The target is a bacterial HNH endonuclease, or possibly one domain of it.

Target sequence: MAKGYKANKERQEDIGTFGKAIGKRAGFKCEWCESKEDLRVWDHQPDLPPAMETLAMLCRQCRELADDRKADANELRSIRNALWSDIPAVAEGAAKVLAQCKESWVRDAIEQSFIDESLKAELLARSQIWK

Starting nanobody, numbered sequentially along the chain: QVQLVESGGGSVQAGGSLRLSCAASGSTDSVHTMGWFRQAPGKEREGVAALSTFGDSTYYADSVKGRFTVSLDNAKNTVYLQMNSLKPEDTALYYCAASFSFDPKSLDPSLYDYWGQGTQVTVSA

Co-folded model of the target and the binder:
């Protein structure tokens, strides 16, 4: 693909048109950790048309976590409550970040959450494989 | 794509006033913060004022508080900077900038995604 470096900005413009609606839903806070720093619309499923359930308001630090930066223990605890959201981008996005941690409290939180059962089973199976 | 065009710059004596305008066009629905920055020769670009295109939030550098006012005309997609009580140290190239971010403390240039070409403001003693 000859234009990969511009795709992020074009996609950000596309999902940004949802910005006010997502911002109002989020109370203008990060939907994972409640930070107000550098809030932008984040895209949980970039291969699908953007929608209210596939988009979340995330701060810079949480967008970095979503882009595979390793979280420290405090960051993982700060996003744990996102698992209780009924918004898939919020709950399932957070669950994928949390599932990289092998601690038992993470497994318990994912198991007790209301995220899609197929995803829950996949994430919990990965954790068992790595033990 | 967002295009930003500044106007209103010029020369004025100390104590005078100028009003800068920045007209935004293109994908403006994705822009949630707009700001004014300035850069004097030999100095780093610094934030001057910013506002949310959505709400009432405005933010000012300490050096311009009480003298400068930023405002927005949503119908025209135009942000203004009213500059009163101008001082020689306000002399700089003034830039309009736009961001996808909802950060109400947006005087950090790294938060901005689009930039205008700049308009010169010169304040003589």
């Amino acid at each position: 693909m000859a234009k990969g470096y511009k795709a992020n900005k074009e996609r950000q413009e596309d999902i940004g048109t949802f910005g006010k609606a997502i911002g109002k839903r989020a109370g203008f806070k990060c939907e994972w950790c409640e930070s107000k720093e550098d809030l932008r619309v984040w895209d949980h499923q970039p291969d699908l048309p953007p929608a209210m359930e596939t988009l979340a308001m995330l701060c810079r630090q949480c967008r970095e976590l979503a882009d595979d930066r390793k979280a420290d223990a405090n960051e993982l605890r700060s996003i744990r409550n996102a698992l209780w959201s009924d918004i898939p981008a919020v709950a399932e996005g957070a669950a994928k970040v949390l599932a990289q941690c092998k601690e038992s409290w993470v497994r318990d939180a994912i198991e007790q959450s209301f995220i899609d059962e197929s995803l829950k089973a996949e994430l919990l199976a990965r954790s068992q494989i790595w033990k | 794509q967002v295009q930003l065009v500044e106007s209103g710059g010029g020369s004025v004596q100390a104590g005078g006033s100028l009003r800068l305008s920045c007209a935004a066009s293109g994908s403006t629905d994705s822009v949630h913060t707009m700001g004014w920055f300035r850069q004097a020769p030999g100095k780093e670009r610094e934030g001057v004022a910013a506002l949310s295109t959505f709400g009432d939030s405005t933010y000012y550098a300490d050096s311009v508080k009480g003298r400068f006012t930023v405002s927005l005309d949503n119908a025209k997609n135009t942000v203004y900077l009213q500059m009163n009580s101008l001082k020689p140290e306000d002399t700089a190239l003034y830039y309009c900038a736009a961001s996808f971010s909802f950060d109400p403390k947006s005087l950090d240039p790294s938060l901005y995604d689009y930039w205008g070409q700049g308009t010169q403001v010169t304040v003589s003693a």

All structures and outcomes here were computed by a model, and none was measured.

The first round tried S101W in the nanobody's CDR3, where the serine hydrogen-bonded to the target's Asp38 and packed against its Arg40. Predicted binding was much weaker, and the starting design remained the baseline. The model could not place the variant with confidence. Tryptophan's rigid rings probably suited this charged patch poorly.

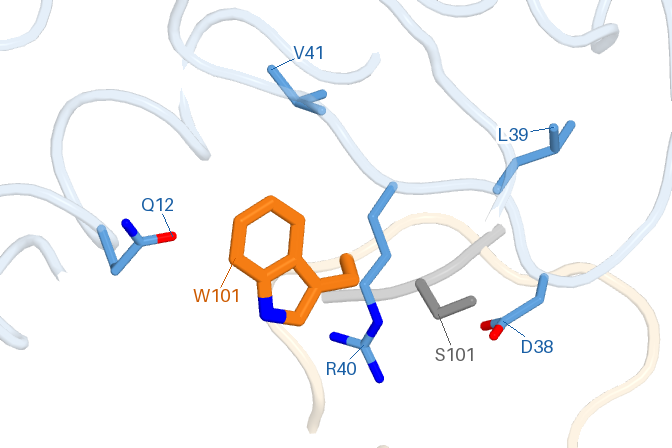
S101W near Asp38, Leu39 and Arg40, with the old side chain in gray, the new one in orange and target residues in blue. Only one of the repeated predictions is pictured each time, with dashes for its possible hydrogen bonds; some don't hold up in repeat predictions, and the text doesn't count them.

Next came D29T/Y114R. Asp29 in CDR1 only grazed the target's Gly16 and Thr17, while Tyr114 in CDR3 lay against its Lys9 and hydrogen-bonded to its Glu13. The pair came out behind in the prediction, with no reliable pose. An arginine beside that lysine may have been repelled, though either substitution could have been responsible.

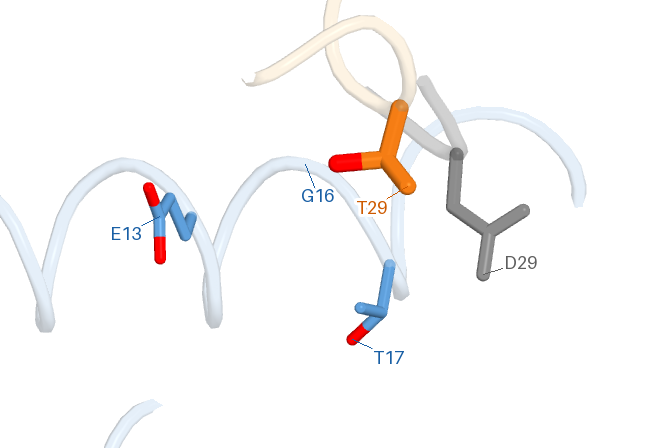
D29T beside the target's Glu13, Gly16 and Thr17.

F100Y/S101Q changed neighbors in CDR3. Phe100 rested on the target's helical residues Lys9, Gln12 and Glu13, and Ser101 touched its Asp38 and Arg40. This was a far poorer predicted binder, and its placement was uncertain. Both side chains grew, perhaps crowding the interface.

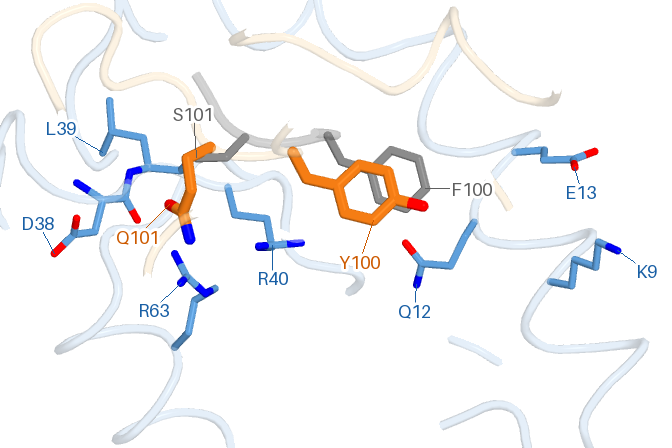
F100Y/S101Q among the target's Lys9, Gln12, Glu13, Asp38 and Arg40.

In F54I/L111V, the outgoing CDR2 phenylalanine had packed on the target's Lys20 and Phe28. The CDR3 leucine had leaned on its Asp38 and made a backbone hydrogen bond to its Arg40. The variant came out ahead in the prediction and became the baseline.

Ile54 kept only the Phe28 contact, and Val111 did everything the leucine had. The binder's Ser101 added packing on Asp38 and a hydrogen bond to Arg40, while its Phe102 lost the target's Gly19 and Met57. Smaller side chains may have let CDR3 settle against the charged pair, but neither substitution can take the credit alone.

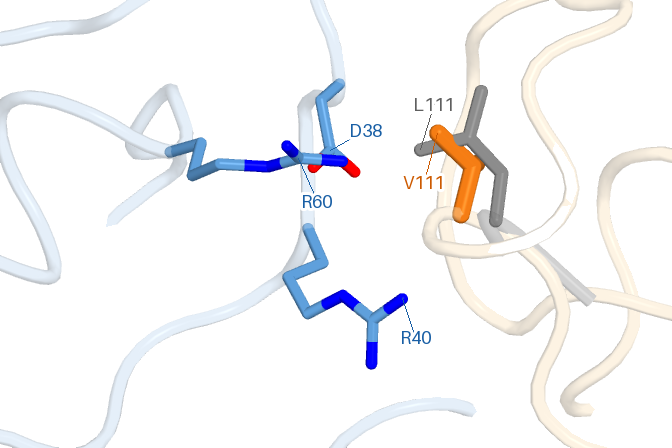
L111V near the target's Asp38, Arg40 and Arg60.

The following round made S27D/S99N. Ser27 in CDR1 touched and hydrogen-bonded to the target's Glu13, and Ser99 in CDR3 just brushed its Arg40. The variant fell far behind in the prediction and had no dependable pose. Aspartate would replace a hydrogen-bond donor with a negative charge facing a glutamate, a plausible cause, although Asn99 may have contributed.

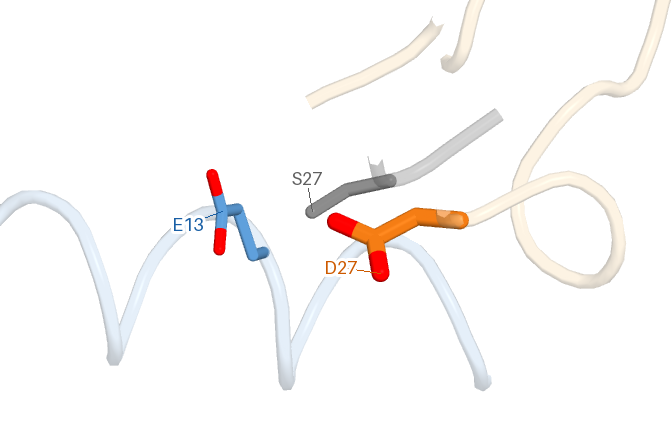
S27D next to the target's Glu13.

S101E was tested alone, replacing a serine that now packed against and hydrogen-bonded to both Asp38 and Arg40 of the target. Predicted binding was about the same, so the serine stayed. Glu101 formed salt bridges with the target's Arg40 and Arg63 but sat close to the like-charged Asp38. The binder's Phe102 regained packing, while Ser27, Asp103 and Val111 lost some. Attraction and repulsion seem to have roughly cancelled.

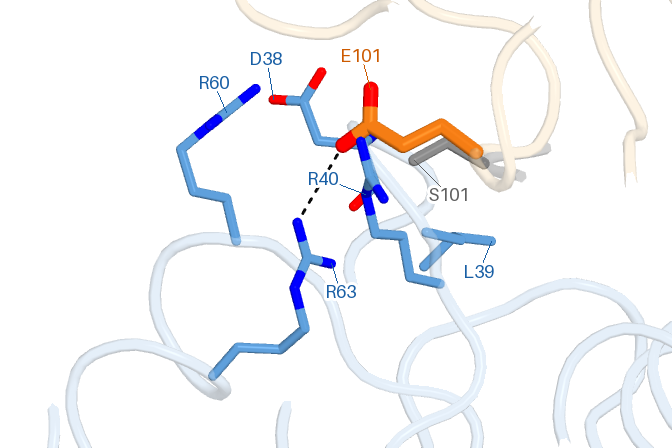
S101E among the target's Asp38, Arg40, Arg60 and Arg63.

S30K/F100V altered two residues facing the target's helix: Ser30 in CDR1, which packed on Glu13 and Gly16, and Phe100, which covered Lys9, Gln12 and Glu13. The result was a poorer predicted binder. Lys30 found no lasting partner, and Val100 touched the target's Arg40 instead of the helix. The binder's Gln1 and Ser27 also let go of Glu13. Despite added contacts at positions 101 and 102, the looser hold on the helix probably mattered more.

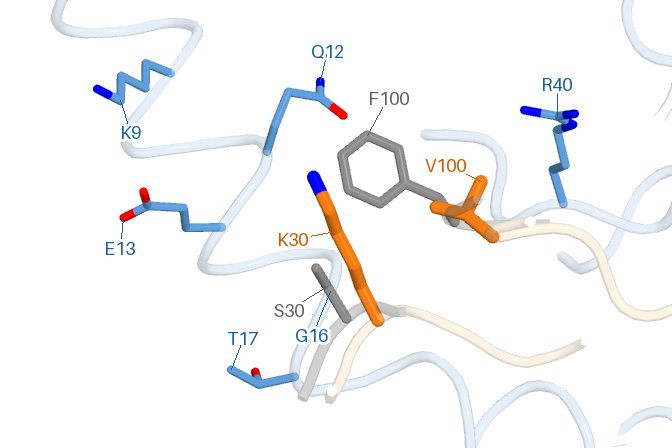
S30K/F100V with the target's Lys9, Gln12, Glu13, Gly16 and Arg40.

Then came S30T/V111F, replacing the serine against the target's Glu13 and Gly16 and the valine against its Asp38 and Arg40. Predicted binding was far weaker, with no convincing arrangement of the complex. Both substitutions added bulk, and either site may have lacked room for it.

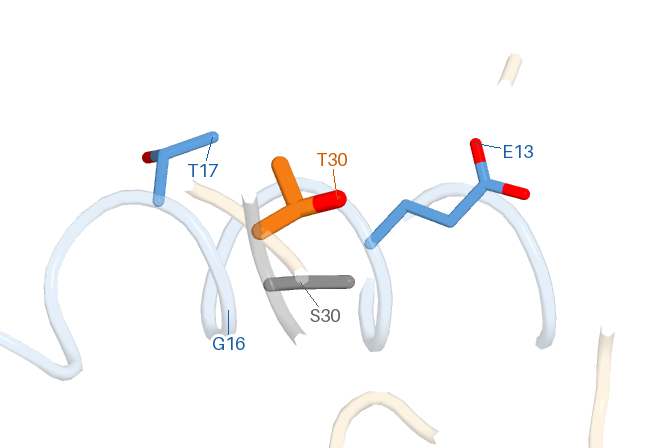
S30T beside the target's Glu13, Gly16 and Thr17.

V111I/Y114W enlarged two CDR3 residues, the valine resting on the target's Asp38 and the tyrosine spanning its Lys9 and Glu13. It came out well behind in the prediction, and the model settled on no clear pose. Tryptophan lacks the hydroxyl that likely bonded to Glu13, though the isoleucine's effect could not be separated from that loss.

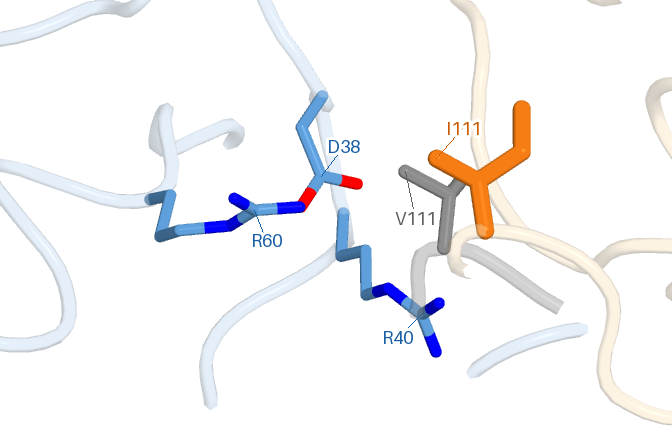
V111I near the target's Asp38, Arg40 and Arg60.

I54Y put an aromatic ring back in CDR2, where the isoleucine touched the target's Phe28. The variant was roughly level in the prediction, and Ile54 was retained. Tyr54 reached both Lys20 and Phe28. Elsewhere, the binder's Ser30 and Ser101 gained hydrogen bonds to the target's backbone, but Ser101 lost its bond to Arg40, and Phe102 replaced His32 against the target's Gly19. Position 54 apparently accepted either a branched or an aromatic side chain.

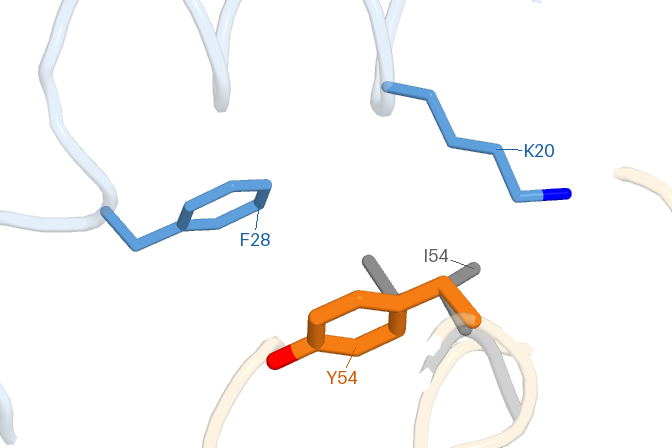
I54Y against the target's Lys20 and Phe28.

I54F/D103S paired another change to the isoleucine on the target's Phe28 with one in CDR3, where Asp103 packed on the target's Asp38 and hydrogen-bonded to its backbone. Predicted binding was weaker. Phe54 touched Lys20 and Phe28, while Ser103 kept the hydrogen bond but lost the packing. The binder's Val111 also slipped off Asp38, although Phe102 gained contacts. Since tyrosine had been tolerated at 54, the reduced packing around Asp38 was the likelier explanation.

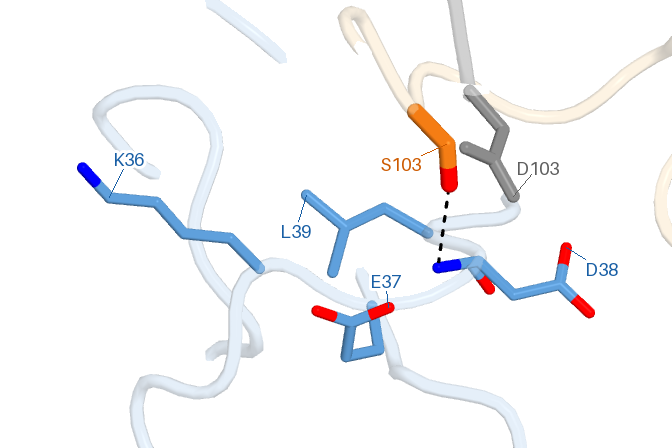
D103S by the target's Lys36, Glu37, Asp38 and Leu39.

S30K/V111L again replaced the serine on the target's Glu13 and Gly16, and restored the original leucine in place of the valine on its Asp38. This made a much poorer predicted binder, with no trustworthy pose. Leu111 had been compatible with a defined interface in the starting design, so suspicion fell more on the long lysine, or on the combination.

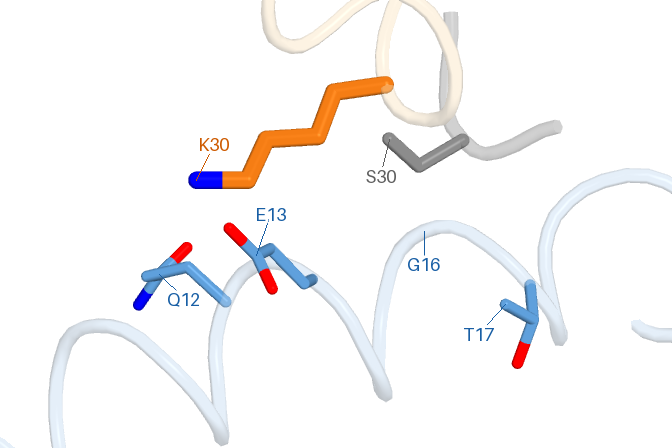
S30K near the target's Gln12, Glu13, Gly16 and Thr17.

Another CDR3 pair followed, F102L/L107Y. Phe102 packed on the target's Phe28 and Leu39 and shared a backbone-to-backbone hydrogen bond with Leu39, whereas Leu107 had no consistent contact. Predicted binding was much stronger, and both substitutions entered the baseline.

Leu102 preserved the backbone bond and packed on Phe28 and Met57, while Tyr107 stayed clear of the target. The binder's Ser101 traded its hydrogen bond to Arg40 for one to the Leu39 backbone, and its Asp103 lost packing on Asp38. A flexible leucine may have fitted this hydrophobic patch better than a flat ring, but the tyrosine could also have helped by shaping the loop.

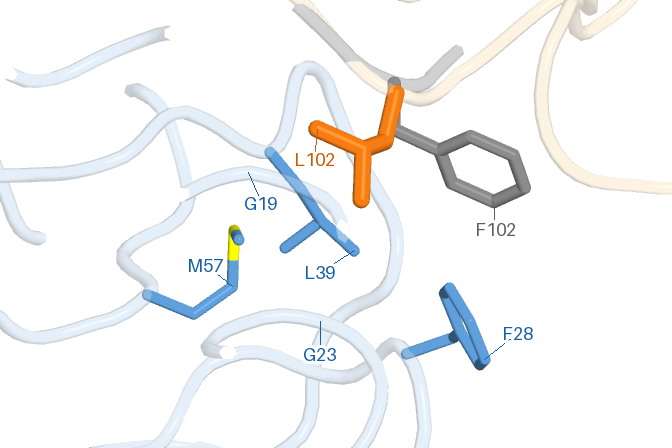
F102L among the target's Gly19, Phe28, Leu39 and Met57.

S30M/D113F changed the serine on the target's Glu13 and Gly16 along with Asp113 in CDR3, which made a salt bridge to the target's Arg40 and a backbone hydrogen bond to its Lys9. The prediction put this variant far behind and left its position unresolved. Phenylalanine cannot form that salt bridge, and methionine may have been too large beside the helix.

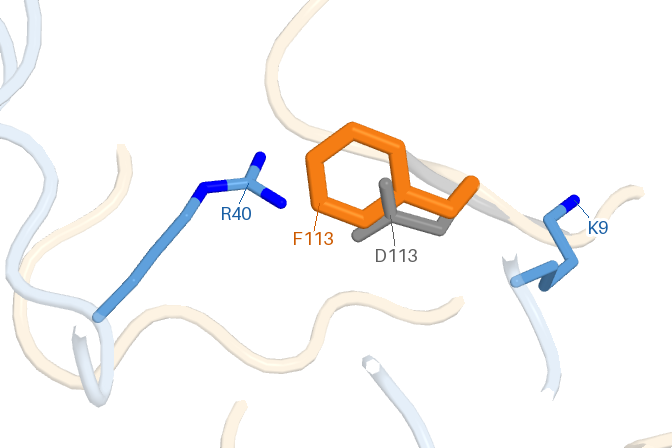
D113F laid onto the earlier design's pose, near the target's Lys9 and Arg40.

G55D added a charge in CDR2, at a glycine with no steady contact with the target. It was a better predicted binder and was carried forward. Asp55 made no steady contact either, and the only gain was that the binder's Asp103 packed on the target's Asp38 again. The contacts did not really explain the result, which may have reflected loop shape or longer-range electrostatics.

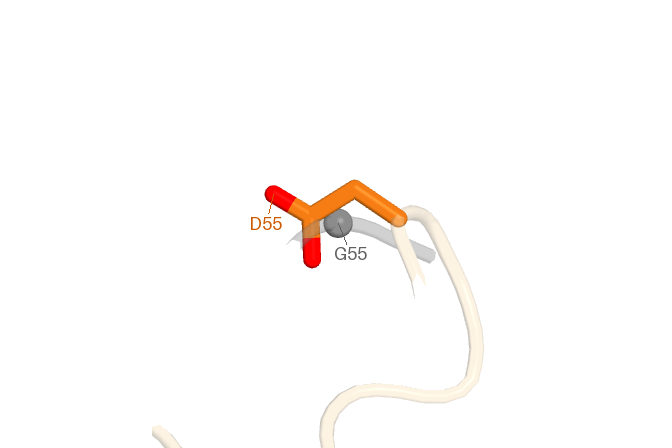
G55D, with no target residue close enough to be drawn.

In D29Q/D103W, the first aspartate had been packing on the target's Thr17, and the second on its Asp38 while bonding to that residue's backbone. Predicted binding became much weaker. Gln29 only skimmed Gly16 and Thr17, and Trp103 lay across Glu37 and Asp38 without the hydrogen bond. Broader packing on an acidic loop was probably a poor trade for that bond, and the looser contact at 29 may have added to the cost.

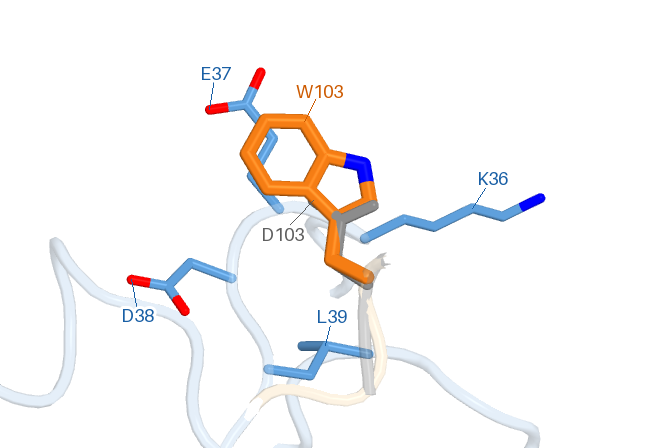
D103W beside the target's Lys36, Glu37, Asp38 and Leu39.

S30H/S99A replaced two serines, one against the target's Glu13 and Gly16 and the other barely reaching its Arg40. The design came out far behind in the prediction, without a well-defined pose. Histidine may have crowded the helix, or the hydroxyl of Ser99 may have been supporting CDR3.

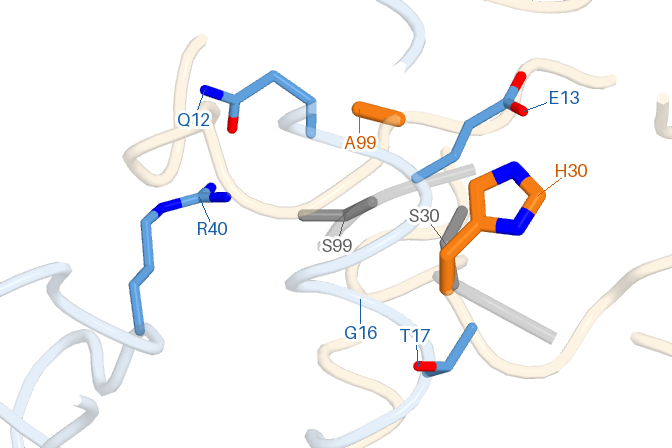
S30H/S99A with the target's Glu13, Gly16, Thr17 and Arg40.

F100N, made alone, removed the ring that packed on the target's Gln12 and Glu13. It was a far poorer predicted binder. Asn100 left the helix and only brushed the target's Leu39 and Arg40. The binder's Asp113 lost its bond to Lys9, its Tyr114 lost packing on Glu13, and its Asp103 ended up near the like-charged Glu37. The ring seems to have braced much of CDR3 against the target.

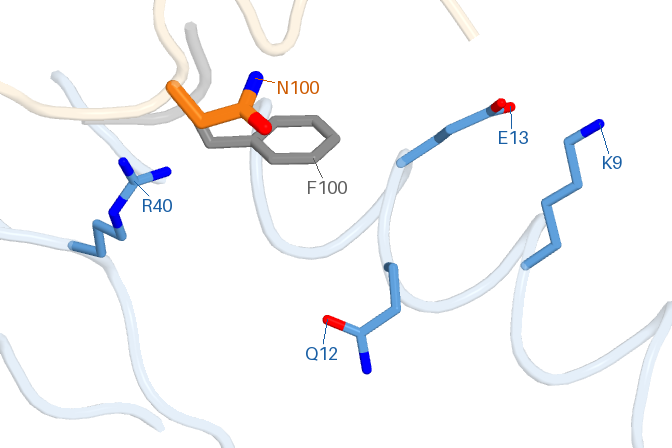
F100N near the target's Lys9, Gln12, Glu13 and Arg40.

The best design overall carried F54I/G55D/F102L/L107Y/L111V. It had a confidently modelled interface and was a far better predicted binder than the starting nanobody.

Final sequence: QVQLVESGGGSVQAGGSLRLSCAASGSTDSVHTMGWFRQAPGKEREGVAALSTIDDSTYYADSVKGRFTVSLDNAKNTVYLQMNSLKPEDTALYYCAASFSLDPKSYDPSVYDYWGQGTQVTVSA

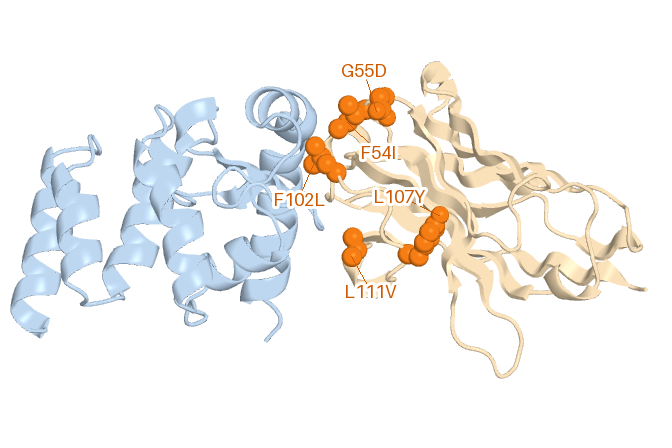
The final complex, with the target in pale blue, the binder in pale orange and side chains that differ from the start as orange spheres.

Against this target, the predictions favor a binder that holds both the helical face from Lys9 to Lys20 and the stretch from Asp38 to Arg40. On the helix, they favor Phe100 for packing, Ser27 and Tyr114 as hydrogen-bond donors to the target's Glu13, and a small residue at 30. Every variant that enlarged Ser30 fell behind in the prediction, though each carried a second substitution. The binder's Gln1 and His32 add hydrogen bonds to the helix but were never varied.

Along the second stretch, the predictions favor serine or glutamate at 101, a backbone bond from 102 to the target's Leu39, Asp103 bonded to the Asp38 backbone, a compact Val111, and Asp113 paired with Arg40. The hydrophobic patch around the target's Phe28 appears to suit leucine at 102 and isoleucine or tyrosine at 54. Asp55 and Tyr107 belong to the favored design without steadily touching the target, though only Asp55 was tested alone.

The predictions argue against tryptophan at 101 and a small polar residue at 100. With less certainty, they also discourage bulky aromatics at 103, 111 and 113, a negative charge at 27, and replacing Tyr114.